The target is the flagellar protein FliT from Enterobacterales.

Target sequence: MYGIQPLSHAYRNILSISESMLDLAKRSEWDSLVKLEMEYLQAVAKTTELMPISEVDSAMQTELRRVLAKILDNEAEIKRLLQARMDELSQIIGKTSRQQAVTHTYGQFSDNEGYPNDLL

Starting binder sequence: MDIDELLEEIKDIAIKLVKKLLKKSKGEDDDLKAILKSMEYVSMFFLAFLIAISADGDDEESAKKKLKKIKKKLEKYEKEID

In silico complex, binder last:
Amino acid sequence: MYGIQPLSHAYRNILSISESMLDLAKRSEWDSLVKLEMEYLQAVAKTTELMPISEVDSAMQTELRRVLAKILDNEAEIKRLLQARMDELSQIIGKTSRQQAVTHTYGQFSDNEGYPNDLL
Amino acid sequence: MDIDELLEEIKDIAIKLVKKLLKKSKGEDDDLKAILKSMEYVSMFFLAFLIAISADGDDEESAKKKLKKIKKKLEKYEKEID
Repeated sequence: MYGIQPLSHAYRNILSISESMLDLAKRSEWDSLVKLEMEYLQAVAKTTELMPISEVDSAMQTELRRVLAKILDNEAEIKRLLQARMDELSQIIGKTSRQQAVTHTYGQFSDNEGYPNDLL
Repeated sequence: MDIDELLEEIKDIAIKLVKKLLKKSKGEDDDLKAILKSMEYVSMFFLAFLIAISADGDDEESAKKKLKKIKKKLEKYEKEID
């Protein structure tokens, strides 16, 4: 009764998805990354239906350790790239809002009383 | 509480947090923030799993300590999120 160990198979699938997510993040394919995230989470959620850790033998334990380490490495890089993109977007959004506010205030105000000139 | 039970609780909290974040996201900036946070919670679960499958004999009590710390951190995030 030999077959693929379901727990090992599940985590290799998670690894495969994480590799795809990393590739998308490196190529700035953010919309595709968002769509793939749901598939990733579904794969993670399904692991709750698998055998207890206490039933994992030494050979599979070694394999799972390697796979988990690779997944964690991929996630660390994806998170770094996500944070960099979010920082970039935050700069663009803040700059645009600030420019709009300054232009509107400068051109339209005839009464400066009551507005703090904190210039932010 | 044994390692299997701790790990299961950690997984449950992490998945719950992720689902809550994804329901709230709107627009690219919110989507990316949700993914970043969700991946952080999933990473904490994967780290817990790695600790659990690496524990043998004398390492078991040390592993339980680490898992309890991870669980406590996730529970703190769960209280902060809404």

Every structure and outcome here is computational: a prediction, not an assay, decides each verdict.

## Variant 1: positions 42 and 43

This variant changes the binder's valine 42 to tyrosine and serine 43 to aspartate. Against the incumbent, the best design so far and here the starting one, its predicted binding is far worse.

Both positions lie in the binder's second helix. Ser43 hydrogen-bonds to the target's Glu75 and Lys79, whereas Asp43 holds no steady contact. Val42 only grazes the target, while Tyr42 leans on Lys79 in a different binding pose. An acid beside Glu75 and a bulky ring are both plausible causes.

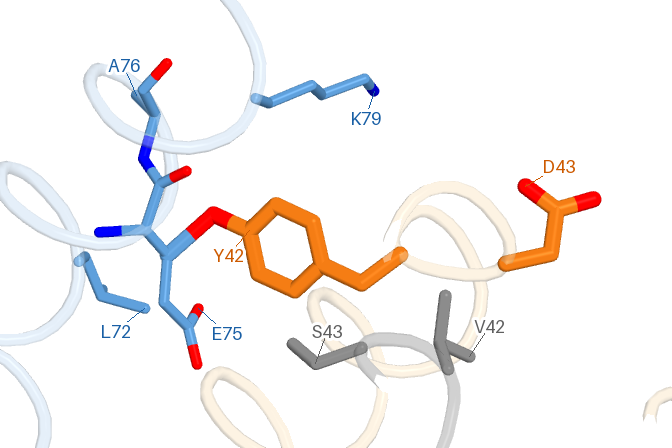
Valine 42 to tyrosine and serine 43 to aspartate near the target's Glu75 and Lys79, with the old binder laid onto the new pose, old side chains gray, new ones orange and target residues blue. In every panel, a dashed line is a polar contact in that particular model; the text goes by what most predictions agree on, which may be fewer bonds.

## Variant 2: positions 11 and 46

Lysine 11, in the first helix, changes to tyrosine, as does phenylalanine 46, in the second. The predicted effect is to reduce binding.

In the incumbent, Lys11 rests on the target's Thr48, and Phe46 nestles among its Tyr11, Ile14, Val44, Leu68, Ile71, Leu72 and Glu75. Neither new tyrosine keeps a steady contact, and the pose shifts. Burying a hydroxyl in that largely nonpolar pocket may be costly, though position 11 could contribute.

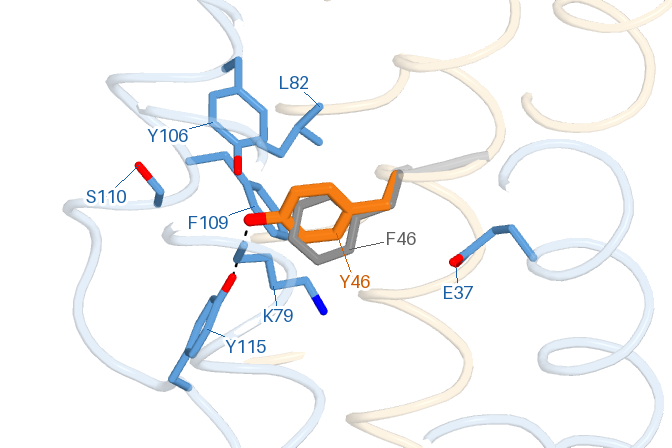
Phenylalanine 46 to tyrosine, with the old binder laid onto the new pose and the target's Glu37, Lys79, Leu82 and Phe109 drawn.

## Variant 3: positions 46 and 50

With phenylalanine 46 changed to proline and leucine 50 to arginine, predicted binding falls steeply.

Of the pocket around Phe46, proline reaches only the target's Ile71, and it cannot donate the backbone hydrogen bond a helix needs. Leu50 lies against the target's Arg65 and Leu68; Arg50 instead brings a charge to the nonpolar Leu68, Ala69 and Leu72. Either could account for the loss.

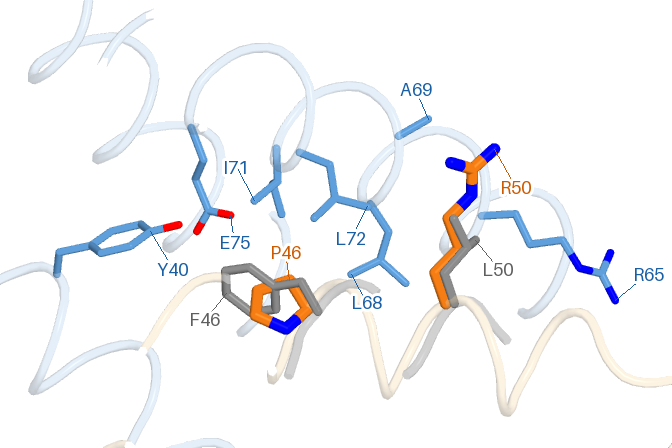
Phenylalanine 46 to proline and leucine 50 to arginine, with the target's Leu68, Ile71 and Leu72.

## Variant 4: positions 11 and 36

Changing lysine 11 to arginine and leucine 36 to glycine gives predicted binding about equivalent to the incumbent's, so the incumbent stays.

Arg11 keeps the contact with the target's Thr48 and adds a hydrogen bond to the Thr47 backbone. Gly36 gives up nearly all of leucine's packing against the target's Lys79, Leu82 and Met86. A gain may offset a loss, or Leu36 may matter less than its contacts suggest.

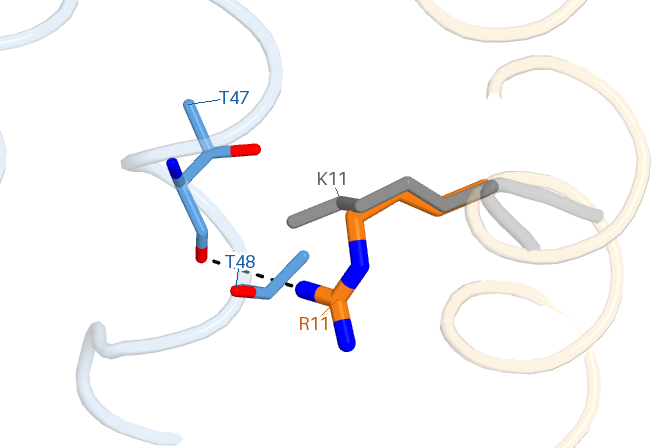
Lysine 11 to arginine beside the target's Thr47 and Thr48.

## Variant 5: positions 46 and 50

Phenylalanine 46 to isoleucine, together with leucine 50 to valine, is predicted to reduce binding.

Ile46 retains only the target's Leu68 and Leu72 from the pocket, and Val50 keeps Leu68 but loses Arg65. Both side chains remain hydrophobic, which suggests that this surface also asks for size and reach.

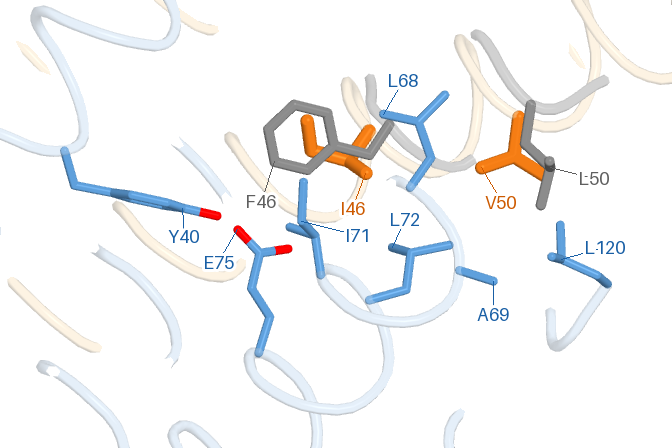
Phenylalanine 46 to isoleucine and leucine 50 to valine, with the target's Leu68, Ile71 and Leu72.

## Variant 6: positions 32 and 56

With leucine 32 changed to valine and aspartate 56 to tyrosine, computed binding falls.

Near the start of the second helix, Leu32 spans the target's Trp30, Leu82, Arg85 and Met86; the shorter valine misses Leu82 and Met86. In a loop, Tyr56 makes contacts that aspartate lacks, touching the target's Gln61 and Ser54 and hydrogen-bonding to the latter's backbone. The lost nonpolar packing may outweigh these additions.

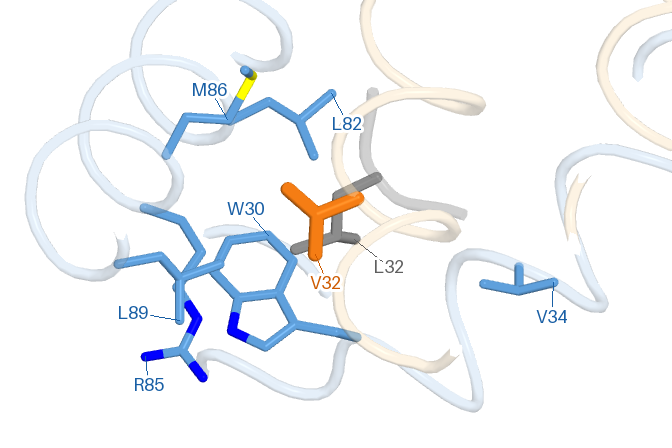
Leucine 32 to valine among the target's Trp30, Leu82, Arg85 and Met86.

## Variant 7: positions 39 and 42

This variant changes methionine 39 to tyrosine and valine 42 to arginine. Its predicted binding is far worse than the incumbent's.

The pose is different. Met39 fits among the target's Met21, Glu75, Ile78 and Lys79, but Tyr39 lies against Glu37, Tyr40 and Leu41. Arg42 forms salt bridges with the target's Glu37 and Glu75, where valine makes only glancing contact. Attractive charge pairs apparently cannot make up for the original fit.

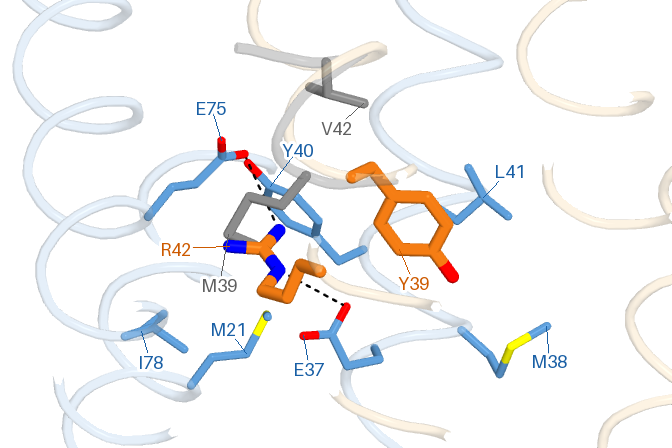
Methionine 39 to tyrosine and valine 42 to arginine, with the target's Glu37, Tyr40, Leu41 and Glu75.

## Variant 8: positions 39 and 53

Methionine 39 to isoleucine, with isoleucine 53 to leucine, is predicted to improve binding. This variant becomes the incumbent, and both replacements carry forward.

Ile39 keeps the target's Glu75, Ile78 and Lys79, though not Met21. At the far end of the second helix, Leu53 keeps the target's Leu64 and Arg65, trades the target's Ile53 for Gln61, and adds a hydrogen bond from its backbone to Arg65. The binder's Ser43 loses its bond to Lys79. Isoleucine is less flexible than methionine, and leucine suits a helix better than isoleucine, so either replacement may help.

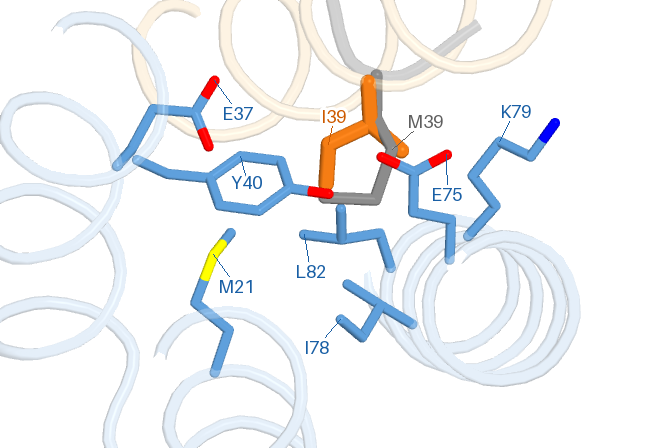
Methionine 39 to isoleucine among the target's Met21, Glu75, Ile78 and Lys79.

## Variant 9: positions 33 and 50

With lysine 33 and leucine 50 both changed to methionine, predicted binding stays about level, and neither replacement is kept.

Met33 touches the target's Met86 just as lysine does. Met50 leaves the target's Arg65 but covers Leu68, Ala69 and Leu72. Position 50 seems to accept another long nonpolar side chain.

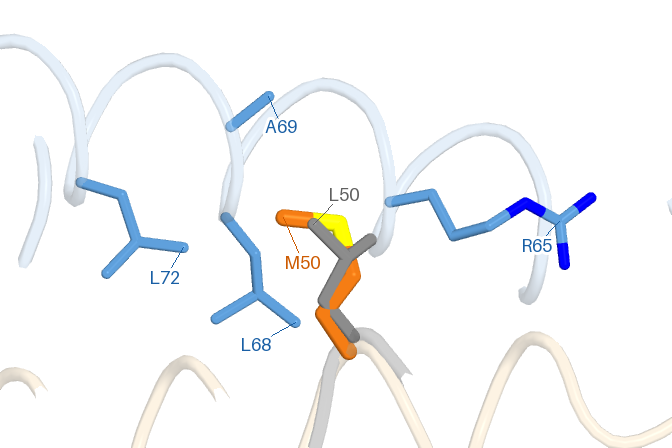
Leucine 50 to methionine near the target's Arg65, Leu68, Ala69 and Leu72.

## Variant 10: positions 33 and 40

Lysine 33 changes to threonine and glutamate 40 to asparagine. Predicted binding is judged far worse.

In the incumbent, Lys33 rests on the target's Met86 and Glu40 only brushes Lys79. The variant takes another pose, with Thr33 skimming the target's Ile53 and Asn40 against Val44 and Ala45. Such modest original contacts do not explain the size of the change, although both new residues are less favorable in a helix.

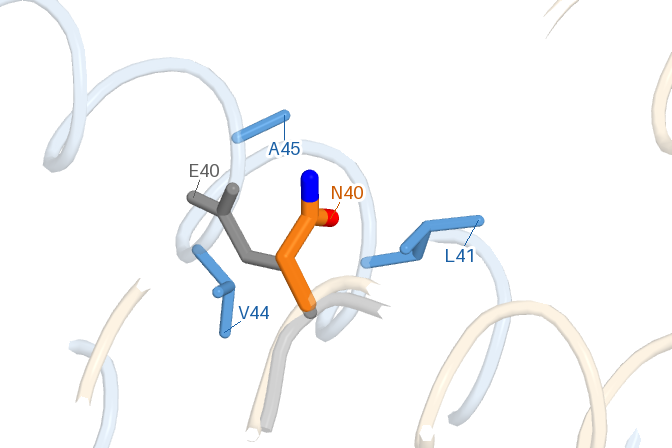
Glutamate 40 to asparagine near the target's Leu41, Val44 and Ala45, with the old binder laid onto the new pose.

## Variant 11: positions 35 and 53

The modelled effect of isoleucine 35 to valine and leucine 53 to threonine is to reduce binding.

Val35 still meets the target's Val34, Glu37 and Leu82, but loses Leu33. Thr53 preserves the backbone hydrogen bond to the target's Arg65 while giving up the packing against Gln61, Leu64 and Arg65. The binder's Phe46 and Phe49 also lose some contact. Both side chains shrink, so looser packing is a likely cause.

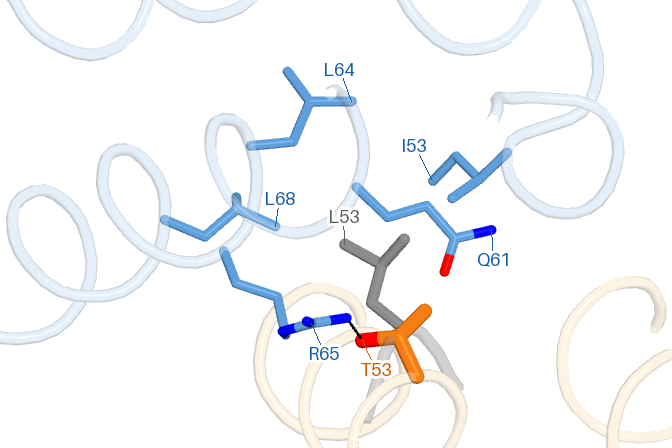
Leucine 53 to threonine near the target's Gln61, Leu64 and Arg65.

## Variant 12: positions 29 and 53

With aspartate 29 changed to phenylalanine and leucine 53 to lysine, predicted binding falls sharply.

Asp29, in the loop between the helices, has no steady partner, whereas Phe29 reaches the target's Met86 and Leu89. Lys53 abandons the target's Gln61, Leu64 and Arg65 for its Ile53, hydrogen-bonding to that residue's backbone. A positive charge probably sits poorly beside Leu64 and Arg65, though the loop replacement may share responsibility.

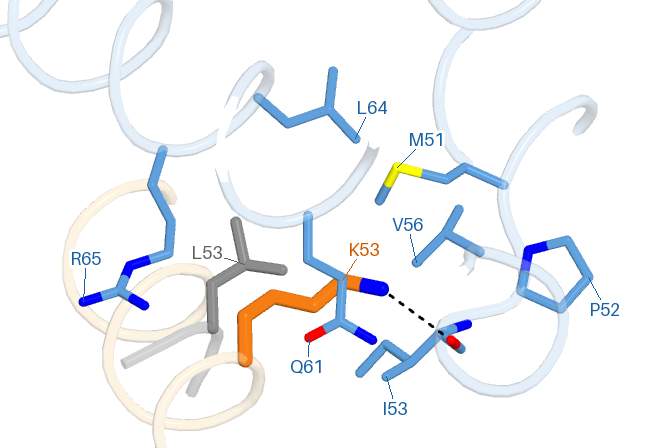
Leucine 53 to lysine, with the target's Ile53, Gln61, Leu64 and Arg65.

## Variant 13: positions 4 and 28

This variant changes aspartate 4 to glycine and glutamate 28 to glutamine. Its predicted binding is about equivalent, leaving the incumbent in place.

Early in the first helix, Gly4 loses most of aspartate's contact with the target's Ile53. Loop residue Glu28, salt-bridged to the target's Arg85 in the starting design, has no steady partner in the incumbent, and neither does glutamine. Both positions appear peripheral.

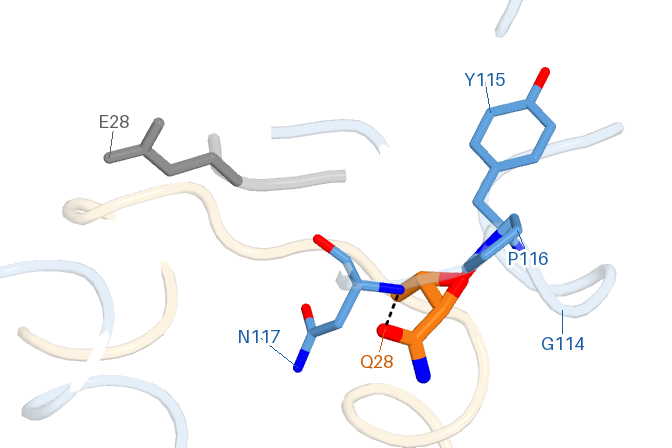
Glutamate 28 to glutamine, with the old binder laid onto the new pose and the target's Tyr115, Pro116 and Asn117 drawn.

## Variant 14: positions 32 and 38

Leucine 32 to lysine, combined with serine 38 to threonine, is predicted to reduce binding.

Lys32 keeps leucine's contacts with the target's Trp30 and Met86 and adds Leu82 and Arg85, but its positive charge comes close to that of Arg85. Thr38 preserves serine's hydrogen bond to the target's Glu37 and also touches Leu41. With contacts gained at both positions, charge repulsion is the more evident suspect.

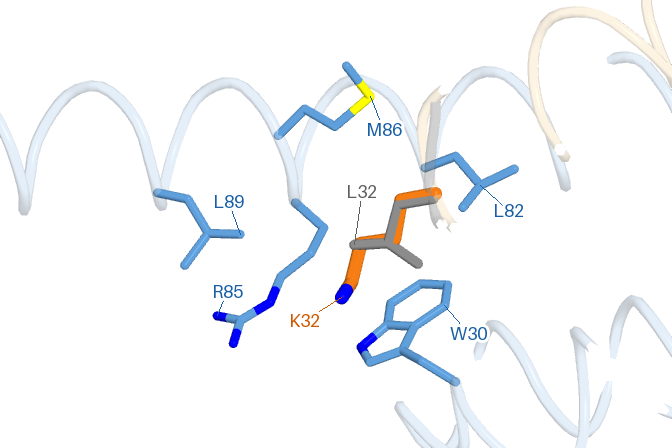
Leucine 32 to lysine among the target's Trp30, Leu82, Arg85 and Met86.

## Variant 15: positions 11 and 42

With lysine 11 changed to glutamine and valine 42 to isoleucine, predicted binding rises. Both replacements carry forward in the new incumbent.

Gln11 stays against the target's Thr48 and adds a hydrogen bond to Thr47, a good match for a neutral amide. Val42 touches the target's Val44, while Ile42, one carbon larger, settles against Tyr40. The binder's Leu22 also gains contact with the target's Glu37. The benefit cannot be assigned to either replacement alone.

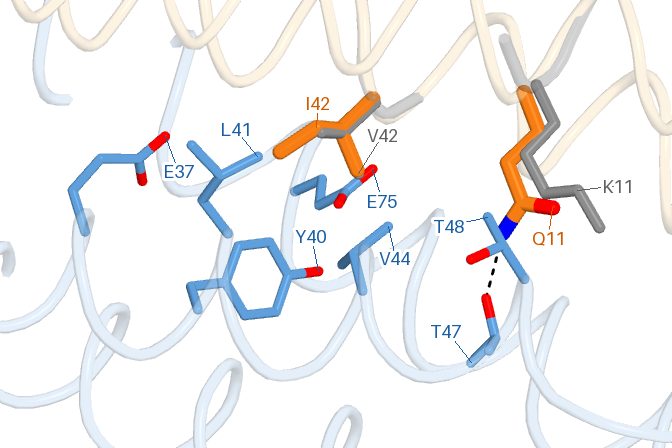
Lysine 11 to glutamine and valine 42 to isoleucine, with the target's Tyr40, Val44, Thr47 and Thr48.

## Variant 16: positions 35 and 49

Isoleucine 35 changes to aspartate and phenylalanine 49 to tyrosine. Predicted binding is far worse than the incumbent's.

No reliable pose emerges, so only the old contacts offer guidance. Ile35 lies against the target's Val34, Glu37 and Leu82, where aspartate would put a charge among nonpolar groups and beside another acid. Phe49 sits among the target's Tyr11, Ile53 and Leu68, where an added hydroxyl may be unwelcome.

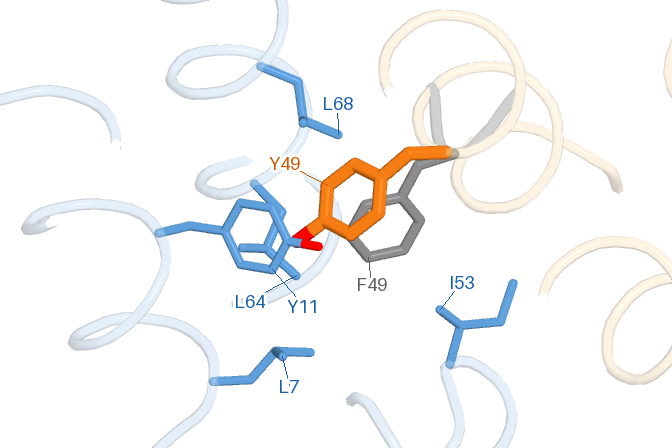
Phenylalanine 49 to tyrosine, with the variant laid onto the earlier design's pose near the target's Tyr11, Ile53 and Leu68.

## Variant 17: positions 26 and 49

Lysine 26 to phenylalanine, with phenylalanine 49 to leucine, does essentially nothing to predicted binding, and the incumbent stands.

Position 26, in the first helix, has no steady target contact with either side chain. Leu49 reaches the same target residues as phenylalanine, Tyr11, Ile53 and Leu68, although the binder's Leu50 loses touch with Leu68. This site appears not to need an aromatic ring.

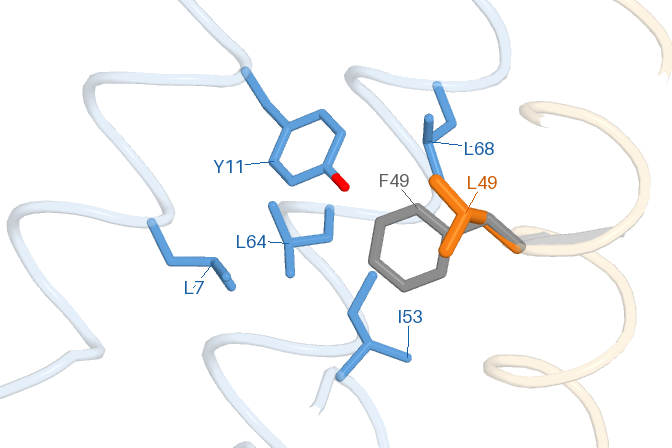
Phenylalanine 49 to leucine among the target's Tyr11, Ile53 and Leu68.

## Variant 18: positions 49 and 52

With phenylalanine 49 changed to leucine and alanine 52 to valine, computed binding stays about level, so neither is adopted.

Leu49 again preserves the ring's contacts, and Val52, like alanine, only skims the target's Ile53. A similar result with a different companion replacement strengthens the inference that leucine is tolerated at position 49.

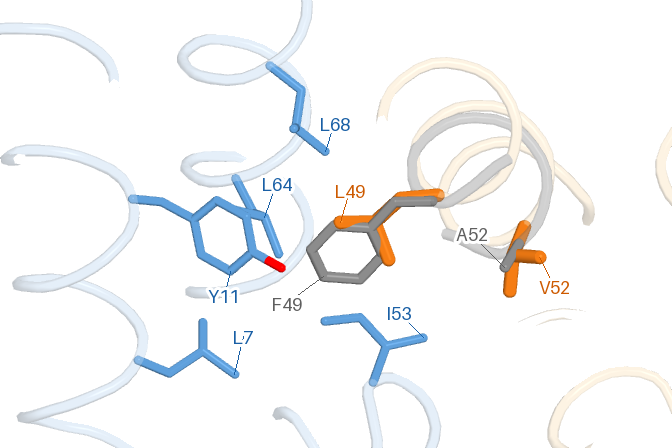
Phenylalanine 49 to leucine and alanine 52 to valine near the target's Tyr11, Ile53 and Leu68.

## Variant 19: positions 36 and 42

This variant changes leucine 36 to isoleucine and isoleucine 42 to histidine. Its predicted binding is worse.

Ile36 keeps the target's Leu82 but loses Lys79 and Met86. His42 keeps the target's Tyr40, adds Leu41 and Val44, and hydrogen-bonds to Glu37. Since the variant with glycine at 36 holds level, suspicion leans toward placing a polar ring at 42, though neither replacement is tested alone.

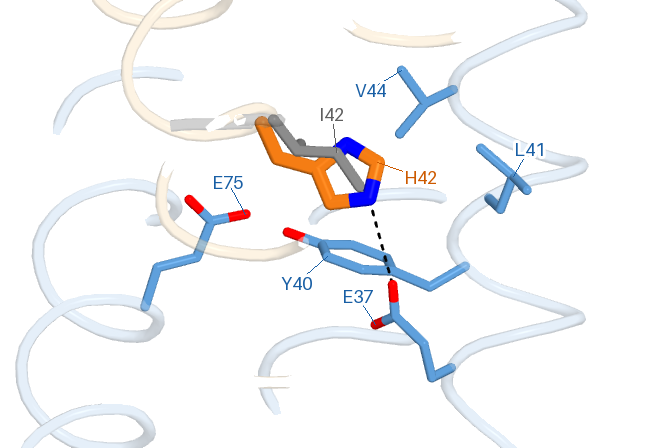
Isoleucine 42 to histidine among the target's Glu37, Tyr40, Leu41 and Val44.

## The resulting design

The best design overall is variant 15, with a confidently predicted interface and better predicted binding than the start. It carries lysine 11 to glutamine, methionine 39 to isoleucine, valine 42 to isoleucine and isoleucine 53 to leucine.

Final binder sequence: MDIDELLEEIQDIAIKLVKKLLKKSKGEDDDLKAILKSIEYISMFFLAFLIALSADGDDEESAKKKLKKIKKKLEKYEKEID

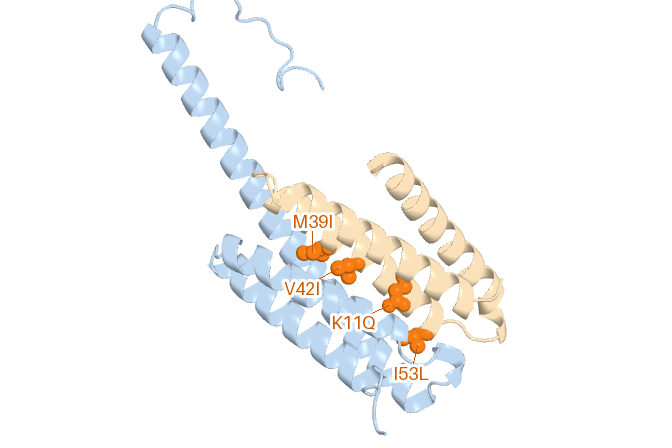
The whole final complex, with the target pale blue, the binder pale orange and the side chains that differ from the start as orange spheres.

## What FliT asks of a binder

Because the replacements come in pairs, preferences at single positions remain inferences. The predictions favor a long helix that lays nonpolar side chains along the target. At its center, the binder's Phe46 fills the pocket around the target's Tyr11, Ile14, Leu68, Ile71 and Leu72, and every variant replacing it fares worse. Toward one end, the binder's Leu32, Ile35 and Ile39 cover the surface around the target's Trp30, Val34, Ile78 and Leu82. Toward the other, they favor phenylalanine or leucine at 49, leucine or methionine at 50, and leucine at 53, facing the target's Leu64, Arg65 and Leu68. Position 42 does best with a compact aliphatic side chain such as isoleucine.

The favored design supplements this packing with hydrogen bonds from neutral side chains: the binder's Gln11 to the target's Thr47, Ser38 to Glu37, and Ser43 to Glu75. Binder positions 4, 26, 28 and 52 appear forgiving.

The predictions discourage shortening the side chains at 32, 35, 46, 50 and 53, placing rings at 39 or 42, and putting tyrosine at 46 or 49. They also disfavor helix-weakening residues at 33, 40 and 46, and charges along the nonpolar face, especially lysine near the target's Arg65 or Arg85 and aspartate near its Glu37 or Glu75. A new salt bridge or hydrogen bond is not expected to repay the loss of a good nonpolar fit.